# Designing a nanobody against an Actinomycetota carrier domain

The target is a carrier domain-containing protein from Actinomycetota, possibly a single domain of a longer chain. The site is a mostly helical patch where hydrophobic A16, V17, L40, A43 and A47 sit among acidic D36, D38, E44 and E51 and basic R48.

Target sequence: MSNVLTDHTIKTLLVAVGADPAIETTDFDASFEDLDLDSLARAEFAARVREATGVDVEDRLDPTVTPSAVRRMVLDQLSTVDG

Starting nanobody (VHH, 126 residues): QVQLVESGGGLVQAGGSLRLSCAVSGRGIRIIHAGWFRQAPGKEREFVAGILWDDGSTYVADSAKGRFTISRDNAKNSVYLQMDSLKPEDTALYYCAARVRYYDDDSGREVYREYWGQGTQVTVSS

Predicted structure:
Amino acid sequence: MSNVLTDHTIKTLLVAVGADPAIETTDFDASFEDLDLDSLARAEFAARVREATGVDVEDRLDPTVTPSAVRRMVLDQLSTVDG
Amino acid sequence: QVQLVESGGGLVQAGGSLRLSCAVSGRGIRIIHAGWFRQAPGKEREFVAGILWDDGSTYVADSAKGRFTISRDNAKNSVYLQMDSLKPEDTALYYCAARVRYYDDDSGREVYREYWGQGTQVTVSS
Repeated sequence: MSNVLTDHTIKTLLVAVGADPAIETTDFDASFEDLDLDSLARAEFAARVREATGVDVEDRLDPTVTPSAVRRMVLDQLSTVDG
Repeated sequence: QVQLVESGGGLVQAGGSLRLSCAVSGRGIRIIHAGWFRQAPGKEREFVAGILWDDGSTYVADSAKGRFTISRDNAKNSVYLQMDSLKPEDTALYYCAARVRYYDDDSGREVYREYWGQGTQVTVSS
């Protein structure tokens, strides 16, 4: 639970969908638009997040969302399952 | 400079199969990832399938899982969508999209850009 979407996992996914390999964790607060990651990259990122976590965030990924926000969405969703 | 050309669409009876092709052309390009989207009239565009070029891993949307298969040919810079067991609800305009890396003469640097094809129509009749 606590190690879902680690910084390493997020960076790996961002690079896999075309982000600069030199990105730093401070870049996780930049929007997908600022990272120059367009609709295909966002769809693929969301698909891989779903495969890794079981949480589907695709409907919530507009260009202004950040990778940090995606992690919060996933963690929030997973915390509601602990009933 | 970079062009995506879809082909393979057409009219097919329900239960039939089609294979869509997308050729990505351009000098010195390297595909990062590619995928297929579709849009039926009056509906929102839907991500159907994607493939990461680095490790070849794939994704297929739940609506198509078990029926559609995405694949690639690295030597031809091409991506394919094999569509089996087609249903009338698969009727849509199918777009190929790819993010590519290439040397941009105007800026003098390598750039990453997303390109889309013009779309190929798939019509499934009952």

All structures and binding outcomes here are computed, not measured. Numbering runs sequentially along each chain rather than following an antibody scheme, and changes always refer to the binder. Each variant is made from the current lead, initially the starting nanobody, and compared with it.

## S57->D, R99->M and Y112->W

S57 in CDR2 hydrogen-bonds to target R48. In CDR3, R99 hydrogen-bonds to the backbone of target G18 and D36, which Y112 only grazes.

Predicted affinity for this variant is compromised, and no reliable pose emerges. Methionine cannot supply arginine's side-chain hydrogen bonds, which may matter, but the three changes cannot be judged separately.

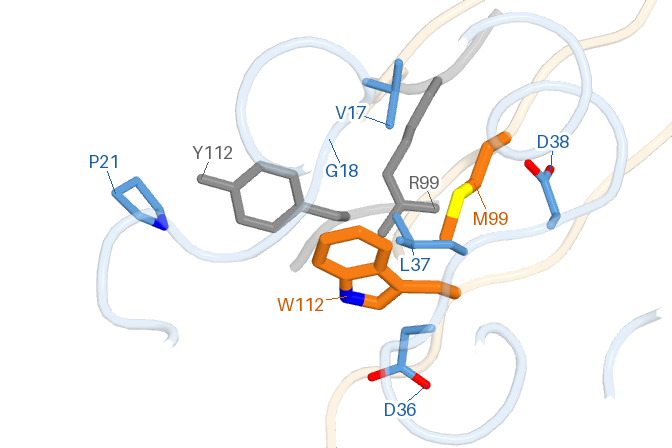
R99->M and Y112->W near target G18, D36 and D38, with old side chains gray, new ones orange and target residues blue. These views use one predicted model apiece and draw its polar contacts as dashes; some don't hold up in repeat predictions, and the text doesn't count them.

## I32->G, Y112->G and E114->M

I32 in CDR1 brushes target A16, V17 and G18, and Y112 is similarly peripheral. E114 in CDR3 packs against target D38 and L40 and hydrogen-bonds to S39 and the backbone of S39 and L40.

Computed affinity turns out lower, with no dependable placement. Losing the carboxylate's hydrogen bonds could be responsible, as could loops loosened by two glycines.

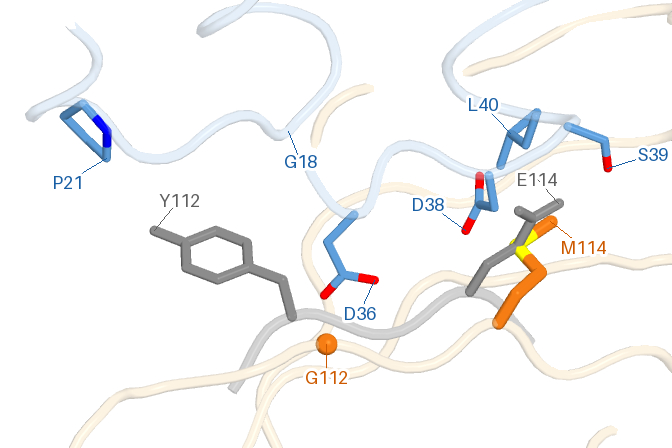
E114->M and Y112->G near target D36, D38, S39 and L40.

## G50->D and Y112->R

G50 in CDR2 makes glancing contact with target E44 and R48, as Y112 does with G18 and D36.

Relative to the current lead, this pair is predicted to bind worse. Its pose is uncertain, though an aspartate facing target E44 could plausibly be repelled.

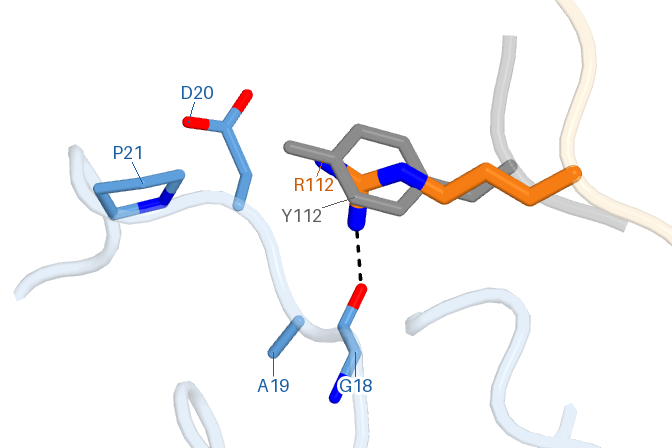
Y112->R near target G18, D20 and P21.

## G35->E

G35 in CDR1 just reaches target L40.

Modelled binding is impaired, and the complex is poorly defined. A likely problem is burying a negative charge beside a leucine, with target E44 also nearby.

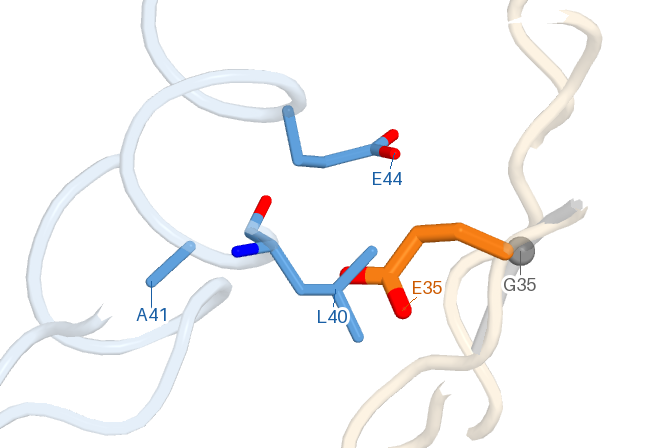
G35->E overlaid on the current lead's pose, near target L40, A41 and E44.

## G50->Y, L52->I and S57->R

All three sit in CDR2. G50 skims target E44 and R48, L52 packs against A16, E44 and R48, and S57 hydrogen-bonds to R48.

Predicted affinity drops, without a trustworthy pose. Arginine at 57 might repel target R48, or the tyrosine might fit badly, but neither is tested alone here.

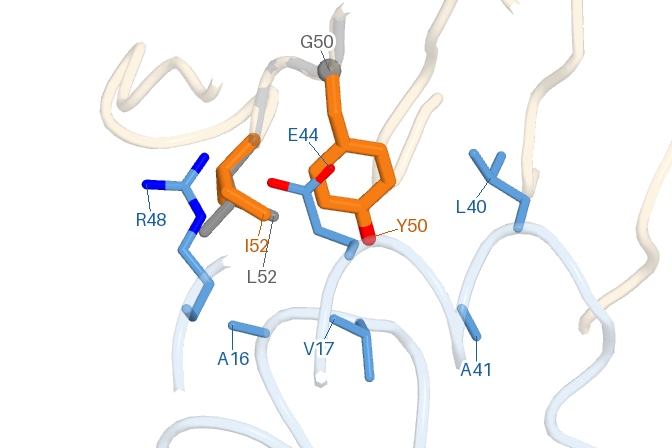
L52->I and G50->Y overlaid on the current lead's pose, near target A16, E44 and R48.

## G50->A and S57->F

This adds a methyl at G50, which lightly touches target E44 and R48, and swaps the S57 hydroxyl bonded to R48 for a ring.

Affinity is computed to be lower, and the binder finds no settled position. The missing hydroxyl is one possible cause.

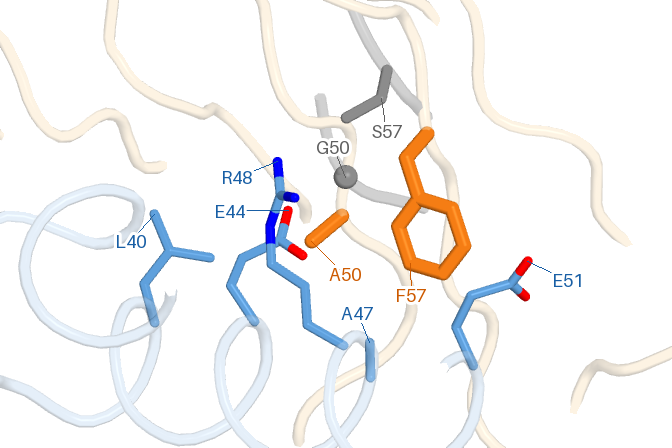
S57->F and G50->A near target E44, R48 and E51.

## G50->R

Here the glycine at the edge of target E44 and R48 becomes a long, positively charged residue.

This variant is predicted to bind better and becomes the current lead. Binder R50 forms a salt bridge with target E44, hydrogen-bonds to the A16 backbone and packs against L40 and E44. These gains apparently outweigh having the like charge of target R48 close by.

The pose also shifts. Binder H33 lets go of target V17 and A41 and gains a hydrogen bond to D38, while the binder's own framework E44 comes up against the similarly charged target D59.

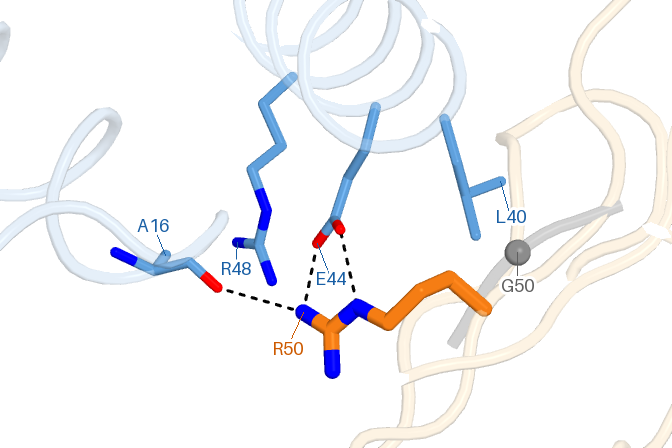
G50->R with target A16, L40, E44 and R48.

## H33->Y

H33 in CDR1 now hydrogen-bonds to target D38 and packs against L40.

Predicted binding is severely impaired, with no credible pose. The larger ring may not fit, and its hydroxyl would sit farther out than histidine's hydrogen-bonding nitrogens.

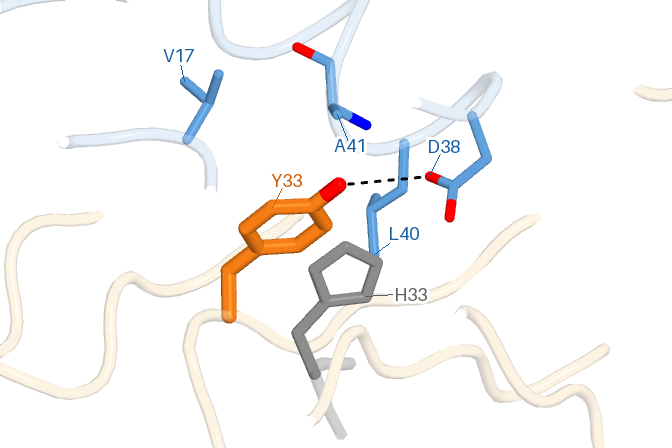
H33->Y near target D38, L40 and A41.

## R50->Y

Binder R50 holds target E44 by a salt bridge and the A16 backbone by a hydrogen bond.

Affinity is predicted to fall sharply, and the docking becomes unreliable. Tyrosine offers bulk but no charge to pair with the glutamate, which probably contributes.

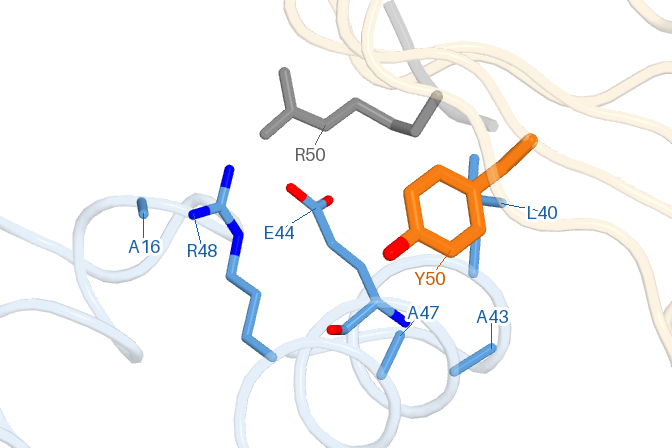
R50->Y near target A16, L40, E44 and R48.

## R50->K

Lysine keeps the positive charge with which binder R50 meets target E44, but changes the group that also bonds to A16.

Computed affinity turns out far lower, with no well-defined complex. Charge alone seems insufficient. Arginine's longer reach and flat guanidinium, which donates hydrogen bonds in several directions, may be what lets it engage both partners.

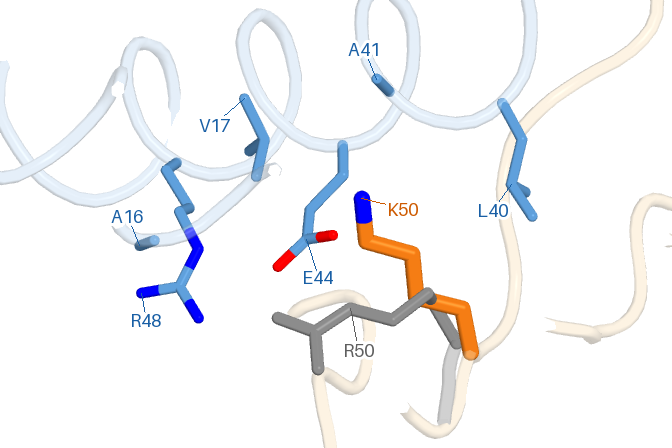
R50->K overlaid on the current lead's pose, near target A16, E44 and R48.

## A34->G and R50->W

A34 in CDR1 scarcely meets target L40, whereas binder R50 contacts A16, L40 and E44.

Relative to the current lead, the pair is expected to bind much worse, and its placement is unresolved. That fits the other replacements of this arginine, although the glycine may add to the loss.

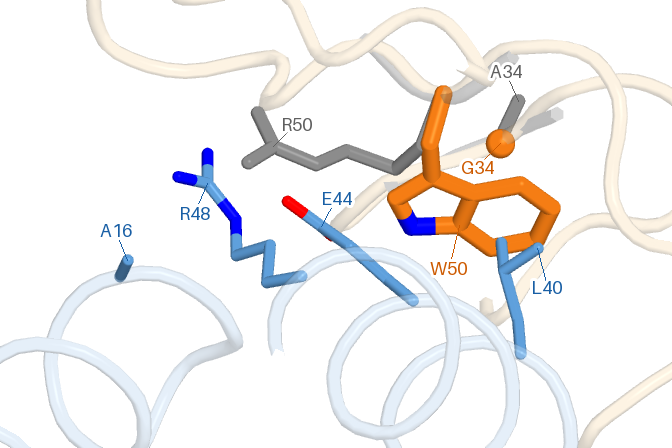
R50->W and A34->G overlaid on the current lead's pose, near target A16, L40 and E44.

## G35->S

A small polar side chain replaces the glycine bordering target L40.

Modelled binding is badly impaired, leaving no convincing pose. A hydroxyl may be poorly satisfied beside leucine, but the contacts do not explain so large a loss.

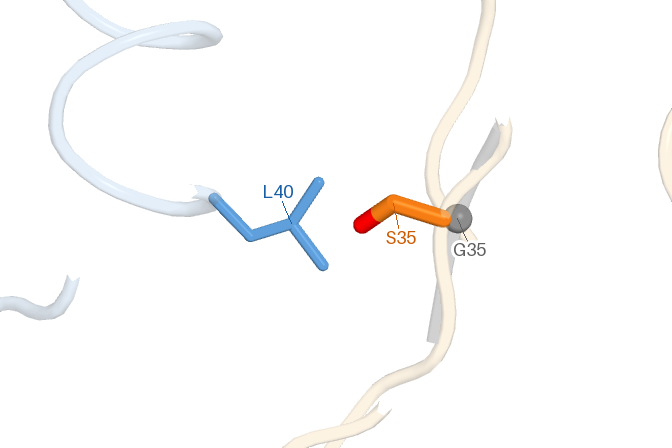
G35->S overlaid on the current lead's pose, beside target L40.

## L52->F

Since the pose shifted, L52 in CDR2 has had no consistent target contact.

Predicted affinity improves, and the change is carried forward. F52 packs against target V17 and G18, probably because the larger ring spans a gap that leucine leaves open. In the framework, binder D62 gains a backbone hydrogen bond with target E51, while K65 loses its salt bridge to E51 and F47 its backbone hydrogen bond with target E58.

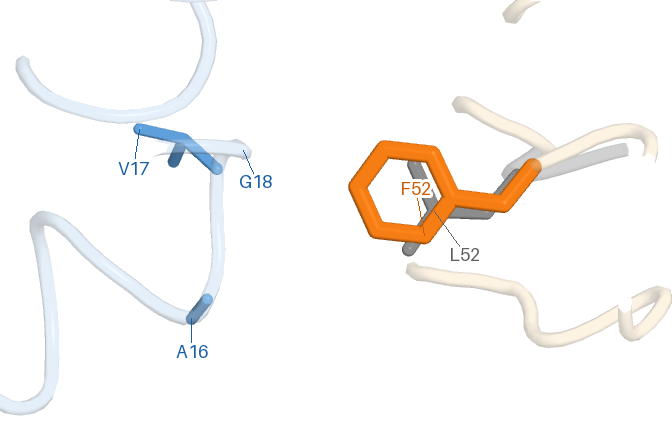
L52->F with target A16, V17 and G18.

## A34->P and E114->A

A34 lies at the fringe of target L40. E114 packs against target D38 and S39 and hydrogen-bonds to the side chain and backbone of S39.

Affinity is computed to be far lower, and no pose can be trusted. Alanine gives up those side-chain hydrogen bonds, but proline could also distort the strand around position 34, so the cause stays open.

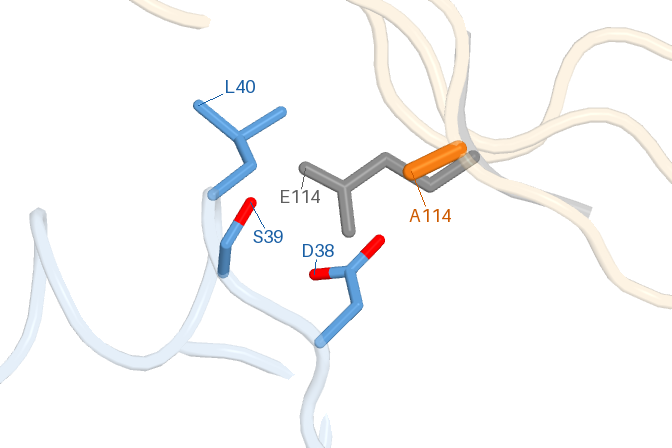
E114->A overlaid on the current lead's pose, near target D38, S39 and L40.

## H33->F

This puts a nonpolar ring where H33 bonds to target D38 and leans on L40.

The variant is predicted to bind much worse than the current lead and lacks a clear pose. As with tyrosine, extra bulk or loss of the histidine's hydrogen bond could explain it.

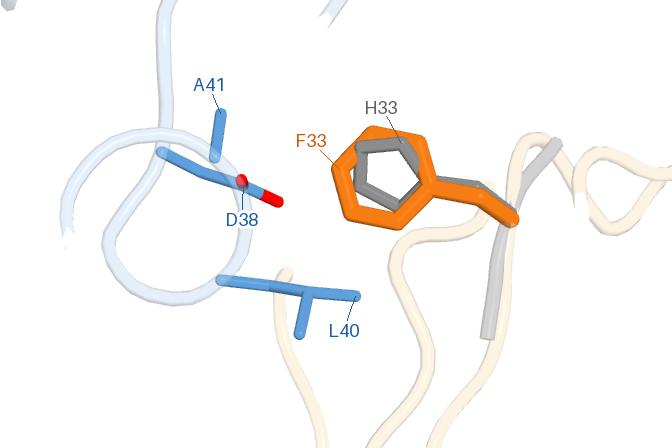
H33->F overlaid on the current lead's pose, near target D38, L40 and A41.

## R101->K and Y112->K

Neither of these CDR3 residues keeps a regular contact with the target at this stage.

Modelled binding is improved, and both changes join the current lead. K112 forms a salt bridge with target D36, binder R99 gains packing against D38, and K101 stays out of contact. The new charge pair on this acidic loop is the likeliest reason, though neither change is tested alone.

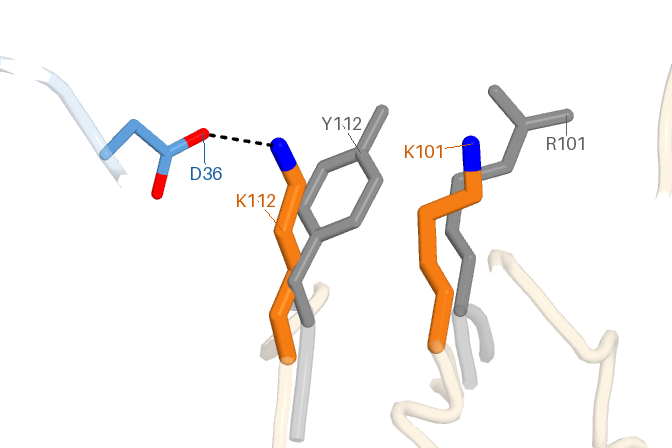
Y112->K and R101->K with target D36.

## G35->Y, T58->S and R99->K

G35 only brushes target L40, and T58 in CDR2 has no lasting contact. R99 forms a salt bridge and a hydrogen bond with target D36 and packs against D38.

Predicted affinity improves, so all three are kept. Y35 packs against target L40, K99 makes its salt bridge with D38 instead, and S58 remains out of contact. Binder A97 and E114 gain packing on L40, while F47 loses it and H33 releases both L40 and D38.

Tyrosine may cover the leucine with a nonpolar surface that glutamate and serine cannot offer. Those were tried in earlier leads, however, and the gain here belongs to the three changes together.

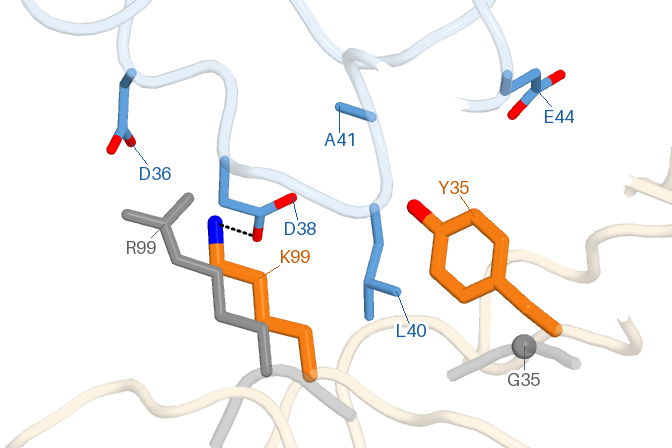
R99->K and G35->Y with target D36, D38 and L40.

## What the target wants from a binder

The best design carries G35->Y, G50->R, L52->F, T58->S, R99->K, R101->K and Y112->K. It has a confidently modelled interface and is predicted to bind far better than the start.

Final sequence: QVQLVESGGGLVQAGGSLRLSCAVSGRGIRIIHAYWFRQAPGKEREFVARIFWDDGSSYVADSAKGRFTISRDNAKNSVYLQMDSLKPEDTALYYCAAKVKYYDDDSGREVKREYWGQGTQVTVSS

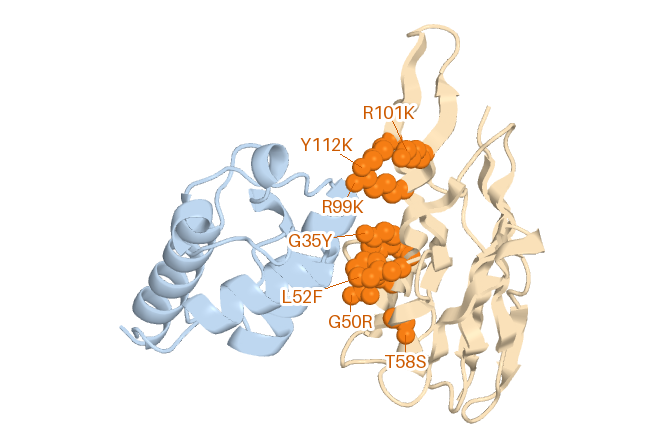
The final complex, with the target pale blue, the binder pale orange and side chains that differ from the start as orange spheres.

The predictions favor a nonpolar surround for target L40, supplied by binder Y35, F37, A97 and W116, with E114 also packing there. Aromatic residues cover the neighboring surface: F52 on target V17, F47 on E44 and A47, and Y59 on R48, with a hydrogen bond to E51.

They also favor well-placed positive charge. The clearest case is arginine at binder position 50, linking target E44 to the A16 backbone. Lysine at 99 pairs with target D38. Lysine at 112 reaches D36 when introduced, but that bridge is not among the final contacts, so it is less certain.

The predictions argue against lysine or aromatics at 50, glutamate or serine at 35, and tyrosine or phenylalanine at 33, although H33 ends up without a steady contact. Keeping E114 looks prudent, with the caveat that it is only ever replaced alongside other changes.